# A minibinder against the culture filtrate antigen cfp10A

The starting design was a 73-residue minibinder that rested two helices and a short strand against its target, the 9.5 kDa culture filtrate antigen cfp10A. All structures and effects described here were computed rather than measured, and real binding may differ.

Target sequence: MPVILVPSSLRRYTAQQAQVTVEGDTVQSVLDSLVDDLPEMRGHLFTANRLRPFVMVFKNGQDIRLLDGLETPVESRDEIRILASIAGG

Starting binder: PKEITEKEFKKLISSGSEKDLKKAVKKYSKKSLFKNYMKFMGIDYDEEEDFEVDWNENYGLLLLRSAVKKANQ

Backbone model:
């Protein structure tokens, strides 16, 4: 299960955990699993089922927009870092 | 913090060392670095959205490193 690094602004939803693990084999499925497990995060990451423009996701230090976006493959050894806006929160 | 110009941003990511990137994260405003990054990546976004980033040096450095890698592709 890949490791998700949670931005400090969203750690109130992860019991102050800086990282969590979820199931998924693409960035999209990883993020879906995350918000399914932690529903209060959904509005901070998505709008109309699309990733919010100020939410950035890195796989192993690379912005997924340089890869395949939300369809970027994810393996169990991968590190997924979320940089999220703190607007509204 | 100073606003980085597009010319300065392009120079930074094309020839900047890791040390230069670390200095830029401290020198320039978070918003101007983010704006130039999004422009460089060709990503449109609505500047009218209420946006505050819990920016720290690690996040800024991640953005700049990604931009350097794209610039050297």
């Amino acid at each position: 299960m890949p490791v998700i690094l949670v931005p400090s602004s969203l750690r109130r939803y992860t019991a102050q955990q800086a990282q969590v693990t979820v199931e998924g084999d693409t960035v999209q499925s990883v993020l879906d699993s995350l918000v399914d497990d932690l529903p209060e995060m959904r509005g901070h990451l998505f709008t109309a089922n699309r990733l919010r423009p100020f939410v950035m996701v890195f796989k192993n230090g690379q912005d997924i927009r340089l890869l395949d976006g939300l369809e970027t493959p994810v393996e169990s050894r991968d590190e997924i870092r979320i940089l999220a806006s703190i607007a509204g929160g | 913090p100073k606003e980085i110009t597009e010319k300065e941003f392009k120079k930074l990511i094309s020839s900047g060392s890791e040390k230069d990137l670390k200095k830029a994260v401290k020198k320039y405003s978070k918003k101007s670095l983010f704006k130039n990054y999004m422009k460089f990546m060709g990503i449109d976004y609505d500047e009218e959205e209420d946006f505050e980033v819990d920016w720290n040096e690690n996040y800024g450095l991640l953005l700049l490193r990604s931009a350097v890698k794209k610039a050297n592709q």

Binder helix 3 lay across target F54, M56, R65 and L66, while helix 4 covered target F58, R81 and L83 and reached the loop at Q62 and D63. The binder's strand hydrogen-bonded to the backbone of target I86.

## 1. Position 46

The first step changed D to S at position 46, a loop residue that only grazed target F54. The predicted affinity was essentially unaltered, and the parent sequence stayed. S46 was equally peripheral, and the loss of binder K69's hydrogen bond to target Q62 carried no evident cost.

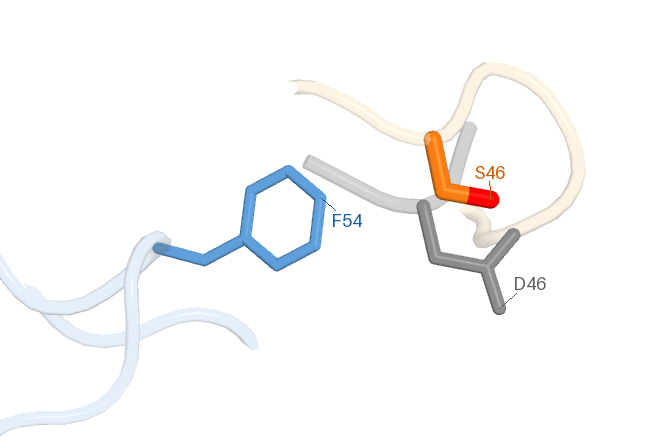
D to S at position 46 beside target F54, with the old binder overlaid on the new pose, the old side chain gray, the new orange and the target blue. The close-ups each come from a single predicted structure, whose polar contacts are dashed; only those that persist from model to model count as bonds in the text.

## 2. Positions 37, 43, 54 and 70

This step combined Y to N at position 37, I to E at 43, D to I at 54 and K to F at 70. Binder Y37 had contacted target M56 and D63, and the others target R65, S8 and L66, respectively. The variant was predicted to underperform the parent sequence and was dropped. It could not be placed reliably, though removing side chains that hydrogen-bonded to target D63 and S8 may have contributed.

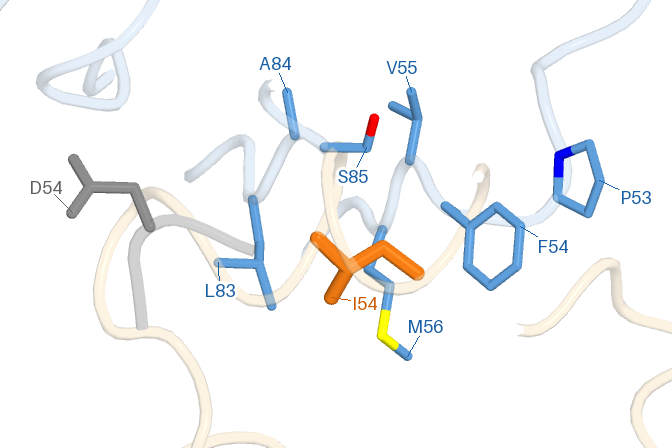
D to I at position 54, overlaid on the parent pose near target L83, A84 and S85.

## 3. Positions 43 and 69

The mutations were I to V at position 43, which lay against target R65, and K to I at 69, which hydrogen-bonded to target Q62. Modeling suggested that the binder gained affinity, and both were kept. V43 preserved its contact, while I69 merely brushed target Q62 and L66. These contacts did not explain the gain.

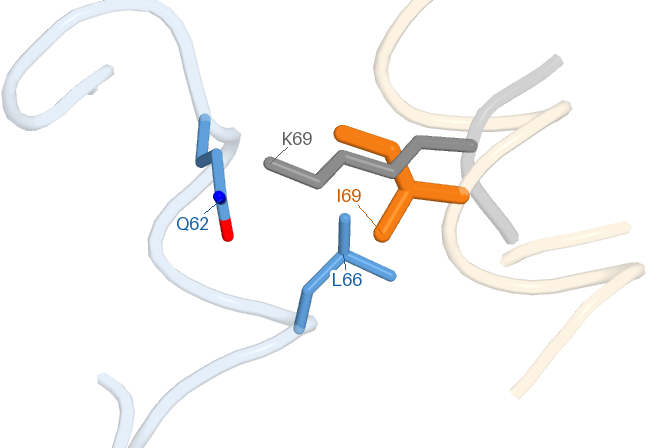
K to I at position 69, with target Q62 and L66.

## 4. Positions 2, 59, 66 and 69

Next came K to P at position 2, Y to E at 59, S to N at 66 and I to K at 69. Binder Y59 had rested on target R81 and L83, and S66 had bonded to the backbone of target G61 and D63; the other two made little or no contact. Predicted affinity was severely compromised, and the set was discarded. Without a dependable pose, the cause remained unclear.

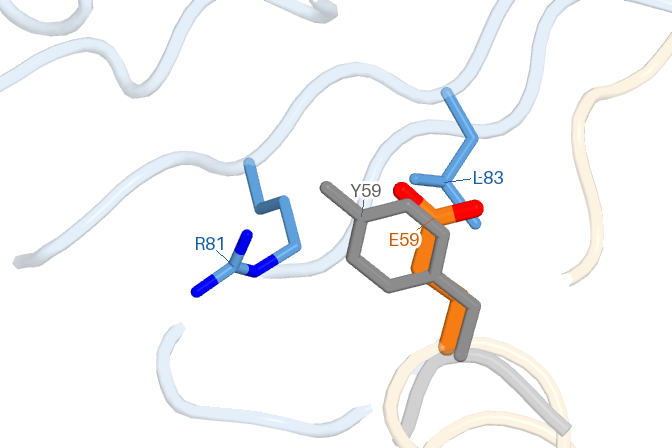
Y to E at position 59, overlaid on the parent pose beside target R81 and L83.

## 5. Positions 49 and 70

E to L at position 49, on the fringe of target F54, accompanied K to W at 70, which leaned on target L66. In the model, this binder underperformed the parent sequence, which was retained. Its placement was uncertain; conceivably these edge sites suited flexible, charged side chains better than hydrophobic ones.

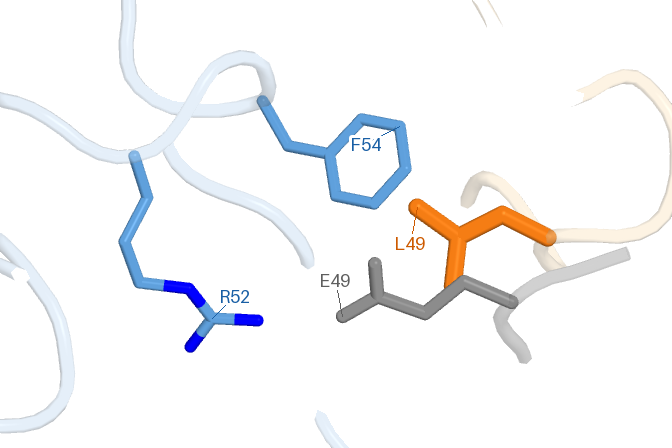
E to L at position 49, overlaid on the parent pose near target R52 and F54.

## 6. Positions 45, 51, 62 and 69

This step made Y to L at position 45, F to M at 51, L to S at 62 and I to W at 69. Both original aromatics had touched target F54, L62 had covered target F58 and G61, and I69 was marginal. Modeling suggested a loss of affinity, so none was kept. No clear pose emerged, but reduced hydrophobic cover of the target's phenylalanines was a plausible cause.

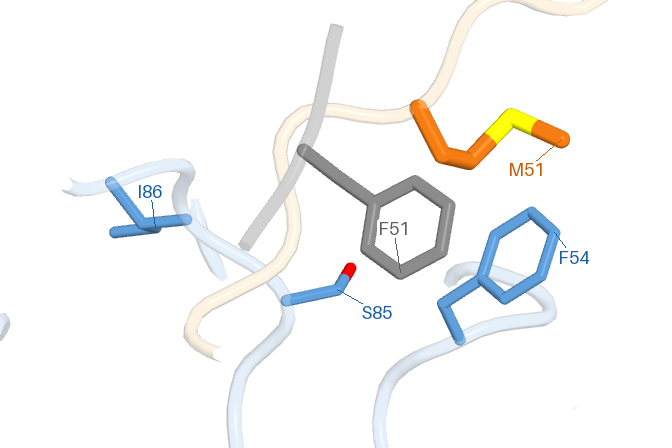
F to M at position 51, with target F54, S85 and I86.

## 7. Position 59

Y to E at position 59 was now tried alone, replacing the ring that lay on target R81 and L83. Predicted affinity improved, and E59 entered the parent sequence. Glutamate kept both contacts and added a salt bridge to target R81, the likely source of the gain. The loss in step 4 therefore seemed to depend on the accompanying mutations.

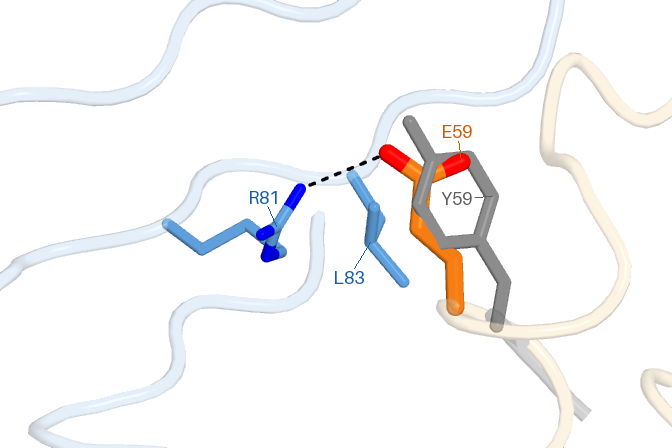
Y to E at position 59, with target R81 and L83.

## 8. Positions 37, 45, 51 and 70

The mutations were Y to R at position 37, Y to W at 45, F to N at 51 and K to Y at 70. Binder Y37 had engaged target M56 and D63, the middle pair target F54, and K70 target L66. The variant was computed to fall far below the parent sequence and was rejected. It had no trustworthy pose; polar replacements at 37 and 51 may have disrupted hydrophobic packing.

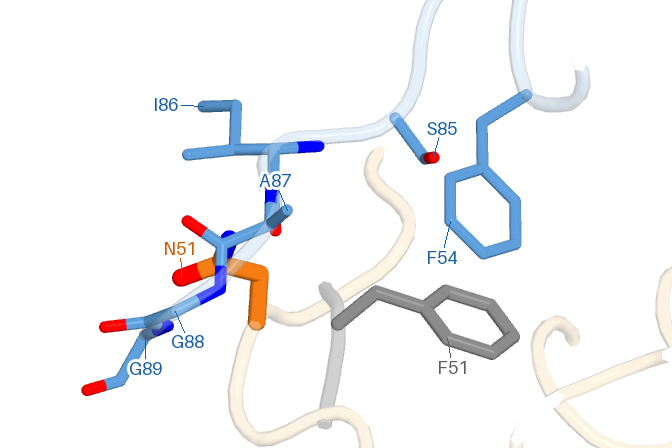
F to N at position 51, overlaid on the parent pose near target F54 and S85 to G89.

## 9. Positions 43, 51, 63 and 69

Here V to N at position 43 joined F to V at 51, L to A at 63 and I to L at 69. In order, the old residues had touched target P53 and R65; F54; M56 and F58, lightly; and Q62 and L66. Modeling indicated a large loss of affinity, and the parent sequence stood. The pose was unresolved, but stripping nonpolar surface from several sites together was a possible reason.

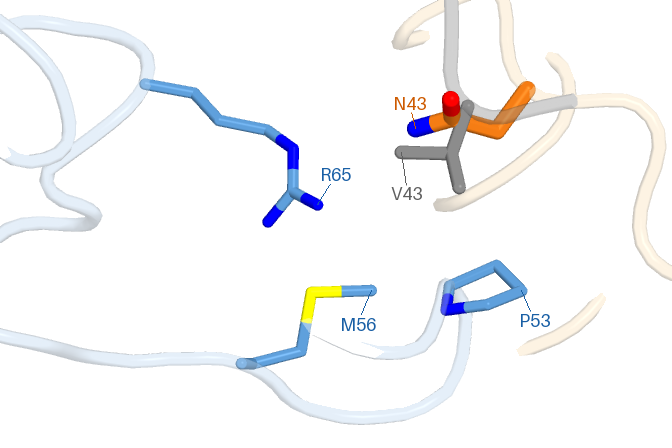
V to N at position 43, overlaid on the parent pose near target P53, M56 and R65.

## 10. Positions 52 and 59

E to N at position 52, whose backbone bonded to target I86, was paired with E to A at 59, the partner of target R81. Predicted affinity was compromised, and neither was kept. N52 preserved the backbone bond, whereas A59 touched only target L83. The missing salt bridge was the likeliest cause, although binder M38 and D50 also lost contacts with target F54 and G88.

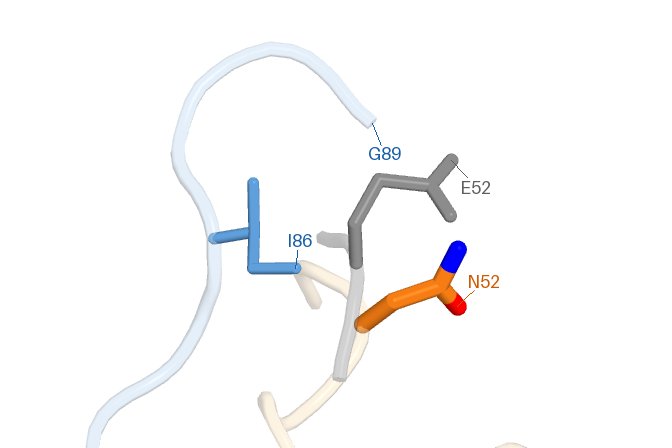
E to N at position 52, with target I86 and G89.

## 11. Positions 3, 15 and 66

E to P at position 3 and S to E at 15, both outside the interface, came with S to N at 66, which bonded to the backbone of target D63. The binder was predicted to outperform the parent sequence and replaced it. N66 hydrogen-bonded to the backbones of target G61 and D63 and nestled against F58, Q62 and L66. Its longer amide side chain probably fitted this loop better, though it was not tested alone.

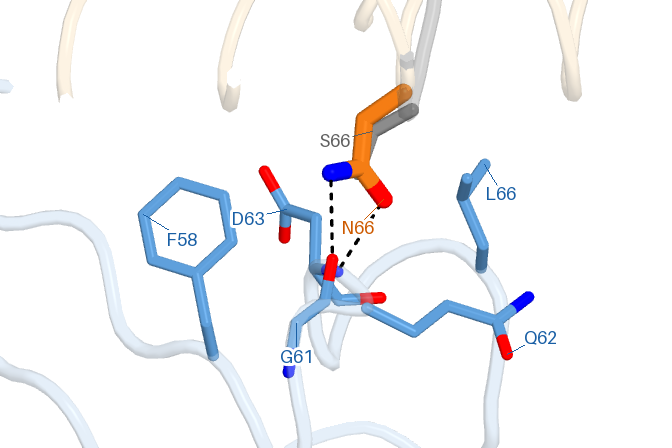
S to N at position 66, with target F58, G61, Q62, D63 and L66.

## 12. Position 52

E to Q at position 52 removed the charge from the strand residue paired with target I86. Modeling suggested that the binder retained about the same affinity, and E52 stayed. Q52 made the same backbone bond, which presumably depended little on the side chain.

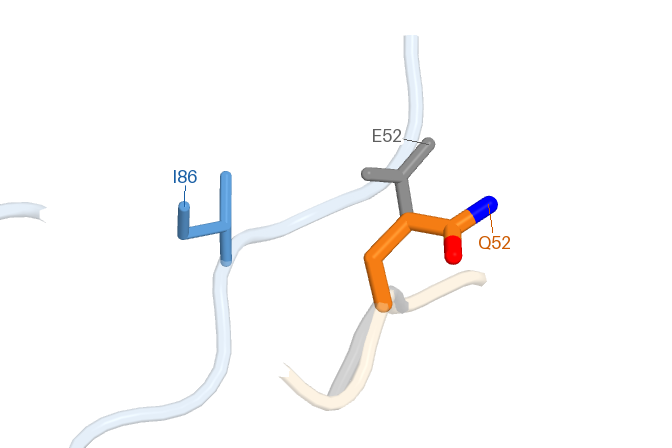
E to Q at position 52, with target I86.

## 13. Positions 34, 51, 52 and 66

This step combined F to W at position 34, F to T at 51, E to N at 52 and N to L at 66. Binder F34 had covered target F54, M56 and S85, while the others met target F54, I86 and the loop around D63, respectively. Computed affinity was badly compromised, and the set was dropped. No reliable pose was found, but leucine could not supply asparagine's side-chain hydrogen bonds, and tryptophan may have been too bulky.

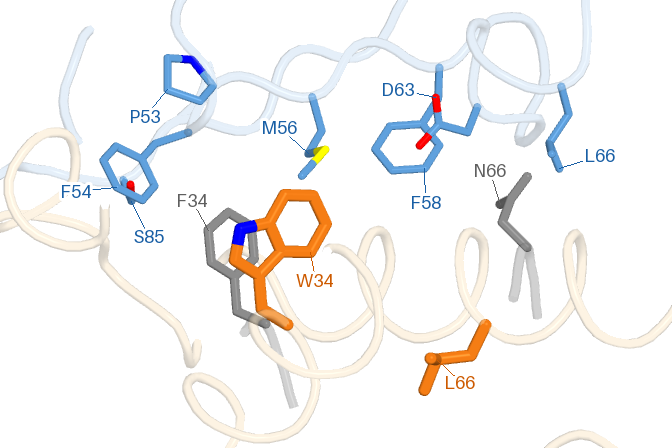
N to L at position 66 and F to W at 34, overlaid on the parent pose near target F54, M56, F58 and D63.

## 14. Positions 41, 43, 50 and 54

The mutations were M to E at position 41, V to I at 43, D to Y at 50 and D to T at 54. The old residues had contacted target L66; P53 and R65; G88; and S8, respectively. The variant was predicted to underperform the parent sequence by a wide margin and was discarded. I43 exchanged target R65 for M56, and Y50 and T54 kept their partners. E41, however, sat close to target D63, making repulsion between negative charges the leading suspect.

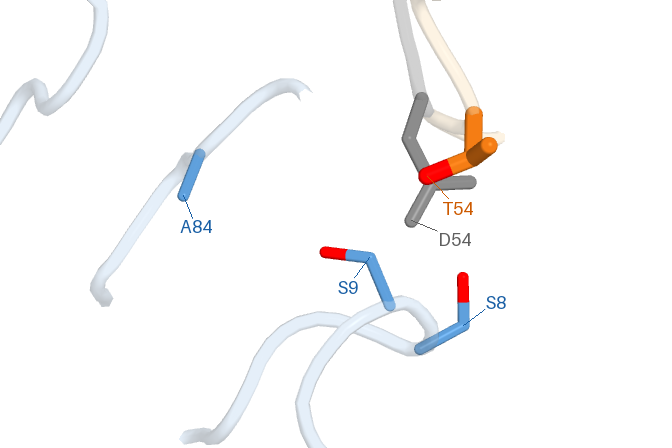
D to T at position 54, with target S8, S9 and A84.

## 15. Positions 34, 38, 45 and 51

Residues surrounding target F54 changed together: F to M at position 34, M to L at 38, Y to F at 45 and F to V at 51. Modeling pointed to a gain in affinity, and all were carried forward. Each still touched target F54, with L38 also reaching target M56 and V51 target S85. The cluster probably fitted better as a whole while staying hydrophobic. V51 had also appeared in step 9, so its companions evidently mattered.

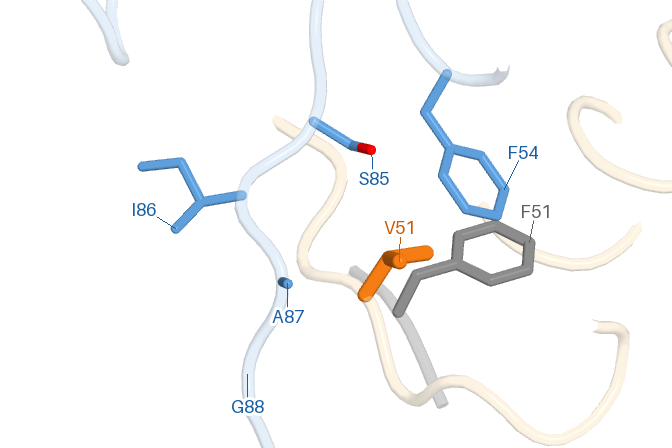
F to V at position 51, with target F54 and S85 to G88.

## 16. Positions 38, 49 and 63

L to Y at position 38 came with E to Q at 49 and L to K at 63. Between them, the leucines had covered target F54, M56 and F58, and binder E49 had touched target F54. Predicted affinity fell sharply, leaving the parent sequence in place. The pose was uncertain, but crowding at 38 or a charge on the hydrophobic patch at 63 could have been responsible.

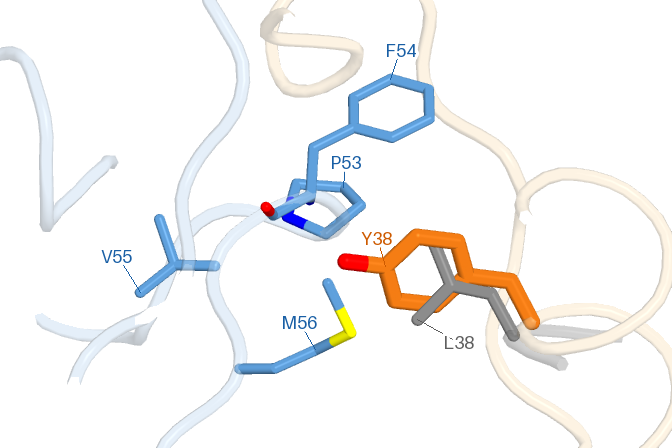
L to Y at position 38, overlaid on the parent pose near target P53 to M56.

## 17. Position 71

A to Y at position 71 enlarged a helix 4 residue that had no lasting contact with the target. In the model, the binder performed much like the parent sequence, and A71 remained. Tyrosine found no steady partner either, which probably explained the result.

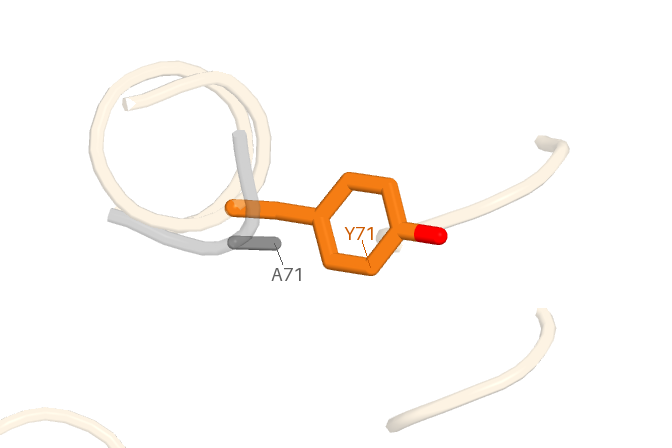
A to Y at position 71, with no target residue near enough to draw.

## 18. Positions 14, 48, 55 and 60

This step made S to K at position 14, E to N at 48, W to F at 55 and G to A at 60. Only W55 had reached the target, skimming M56 and L83. Modeling suggested that the binder gained affinity, and all four were adopted. F55 settled against target L83, and neighboring binder D54 now bonded to target S9 and the backbone of S8. The smaller ring may have let this loop seat better, although its effect was not isolated.

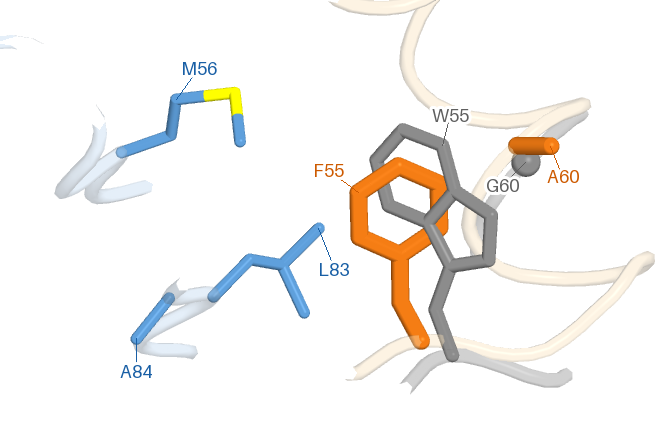
W to F at position 55 and G to A at 60, with target M56, L83 and A84.

## 19. Positions 3, 21, 43 and 51

P to E at position 3 and L to K at 21, both off the interface, joined V to I at 43 and V to F at 51. Binder V43 had touched target P53 and R65, and V51 target F54 and S85. Predicted affinity was compromised, and the variant was set aside. The larger side chains kept the same partners, so the contacts offered no explanation.

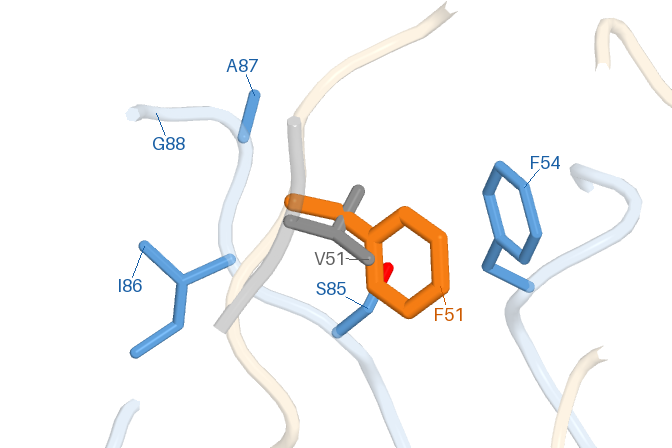
V to F at position 51, with target F54 and S85 to G88.

## The resulting design

The best design came from step 18, with a confidently modeled interface and predicted binding far better than that of the start.

Final binder: PKPITEKEFKKLIKEGSEKDLKKAVKKYSKKSLMKNYLKFMGVDFDENEDVEVDFNENEALLLLRNAVIKANQ

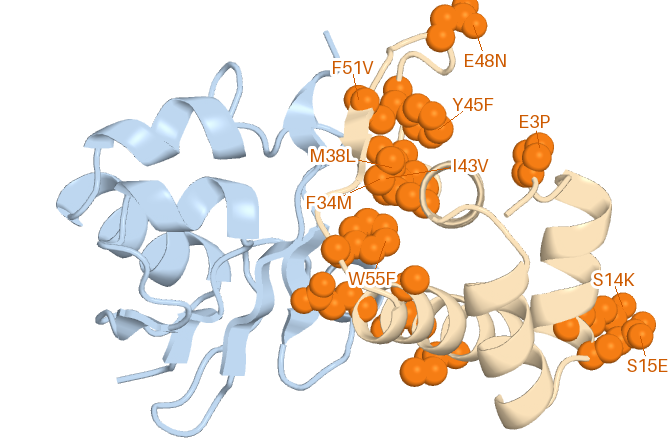
The final complex, with the target pale blue, the binder pale orange and side chains that differ from the start as orange spheres.

The predictions favored close hydrophobic cover of target F54, M56 and F58, supplied by binder M34, Y37, L38, F45, V51, L62 and L63. Binder M41, V43 and I69 extended this cover toward target R65 and L66, and F55 toward target L83.

Around that center, they favored matched polar groups: an acid at binder 59 for target R81, an amide at 66 for the backbone of target G61 and D63, and hydrogen bonds from binder Y37 to target D63 and from binder D54 to target S8 and S9. Binder positions 50 and 52 worked through their backbones, pairing with target G88 and I86.

The features to avoid were less certain, because they came from combined mutations. The predictions disfavored variants with an acid at binder 41 near target D63, no acid at 59, polar residues at 43, 51, 62 or 63, bulkier rings at 34 or 38, or an aromatic in place of K70.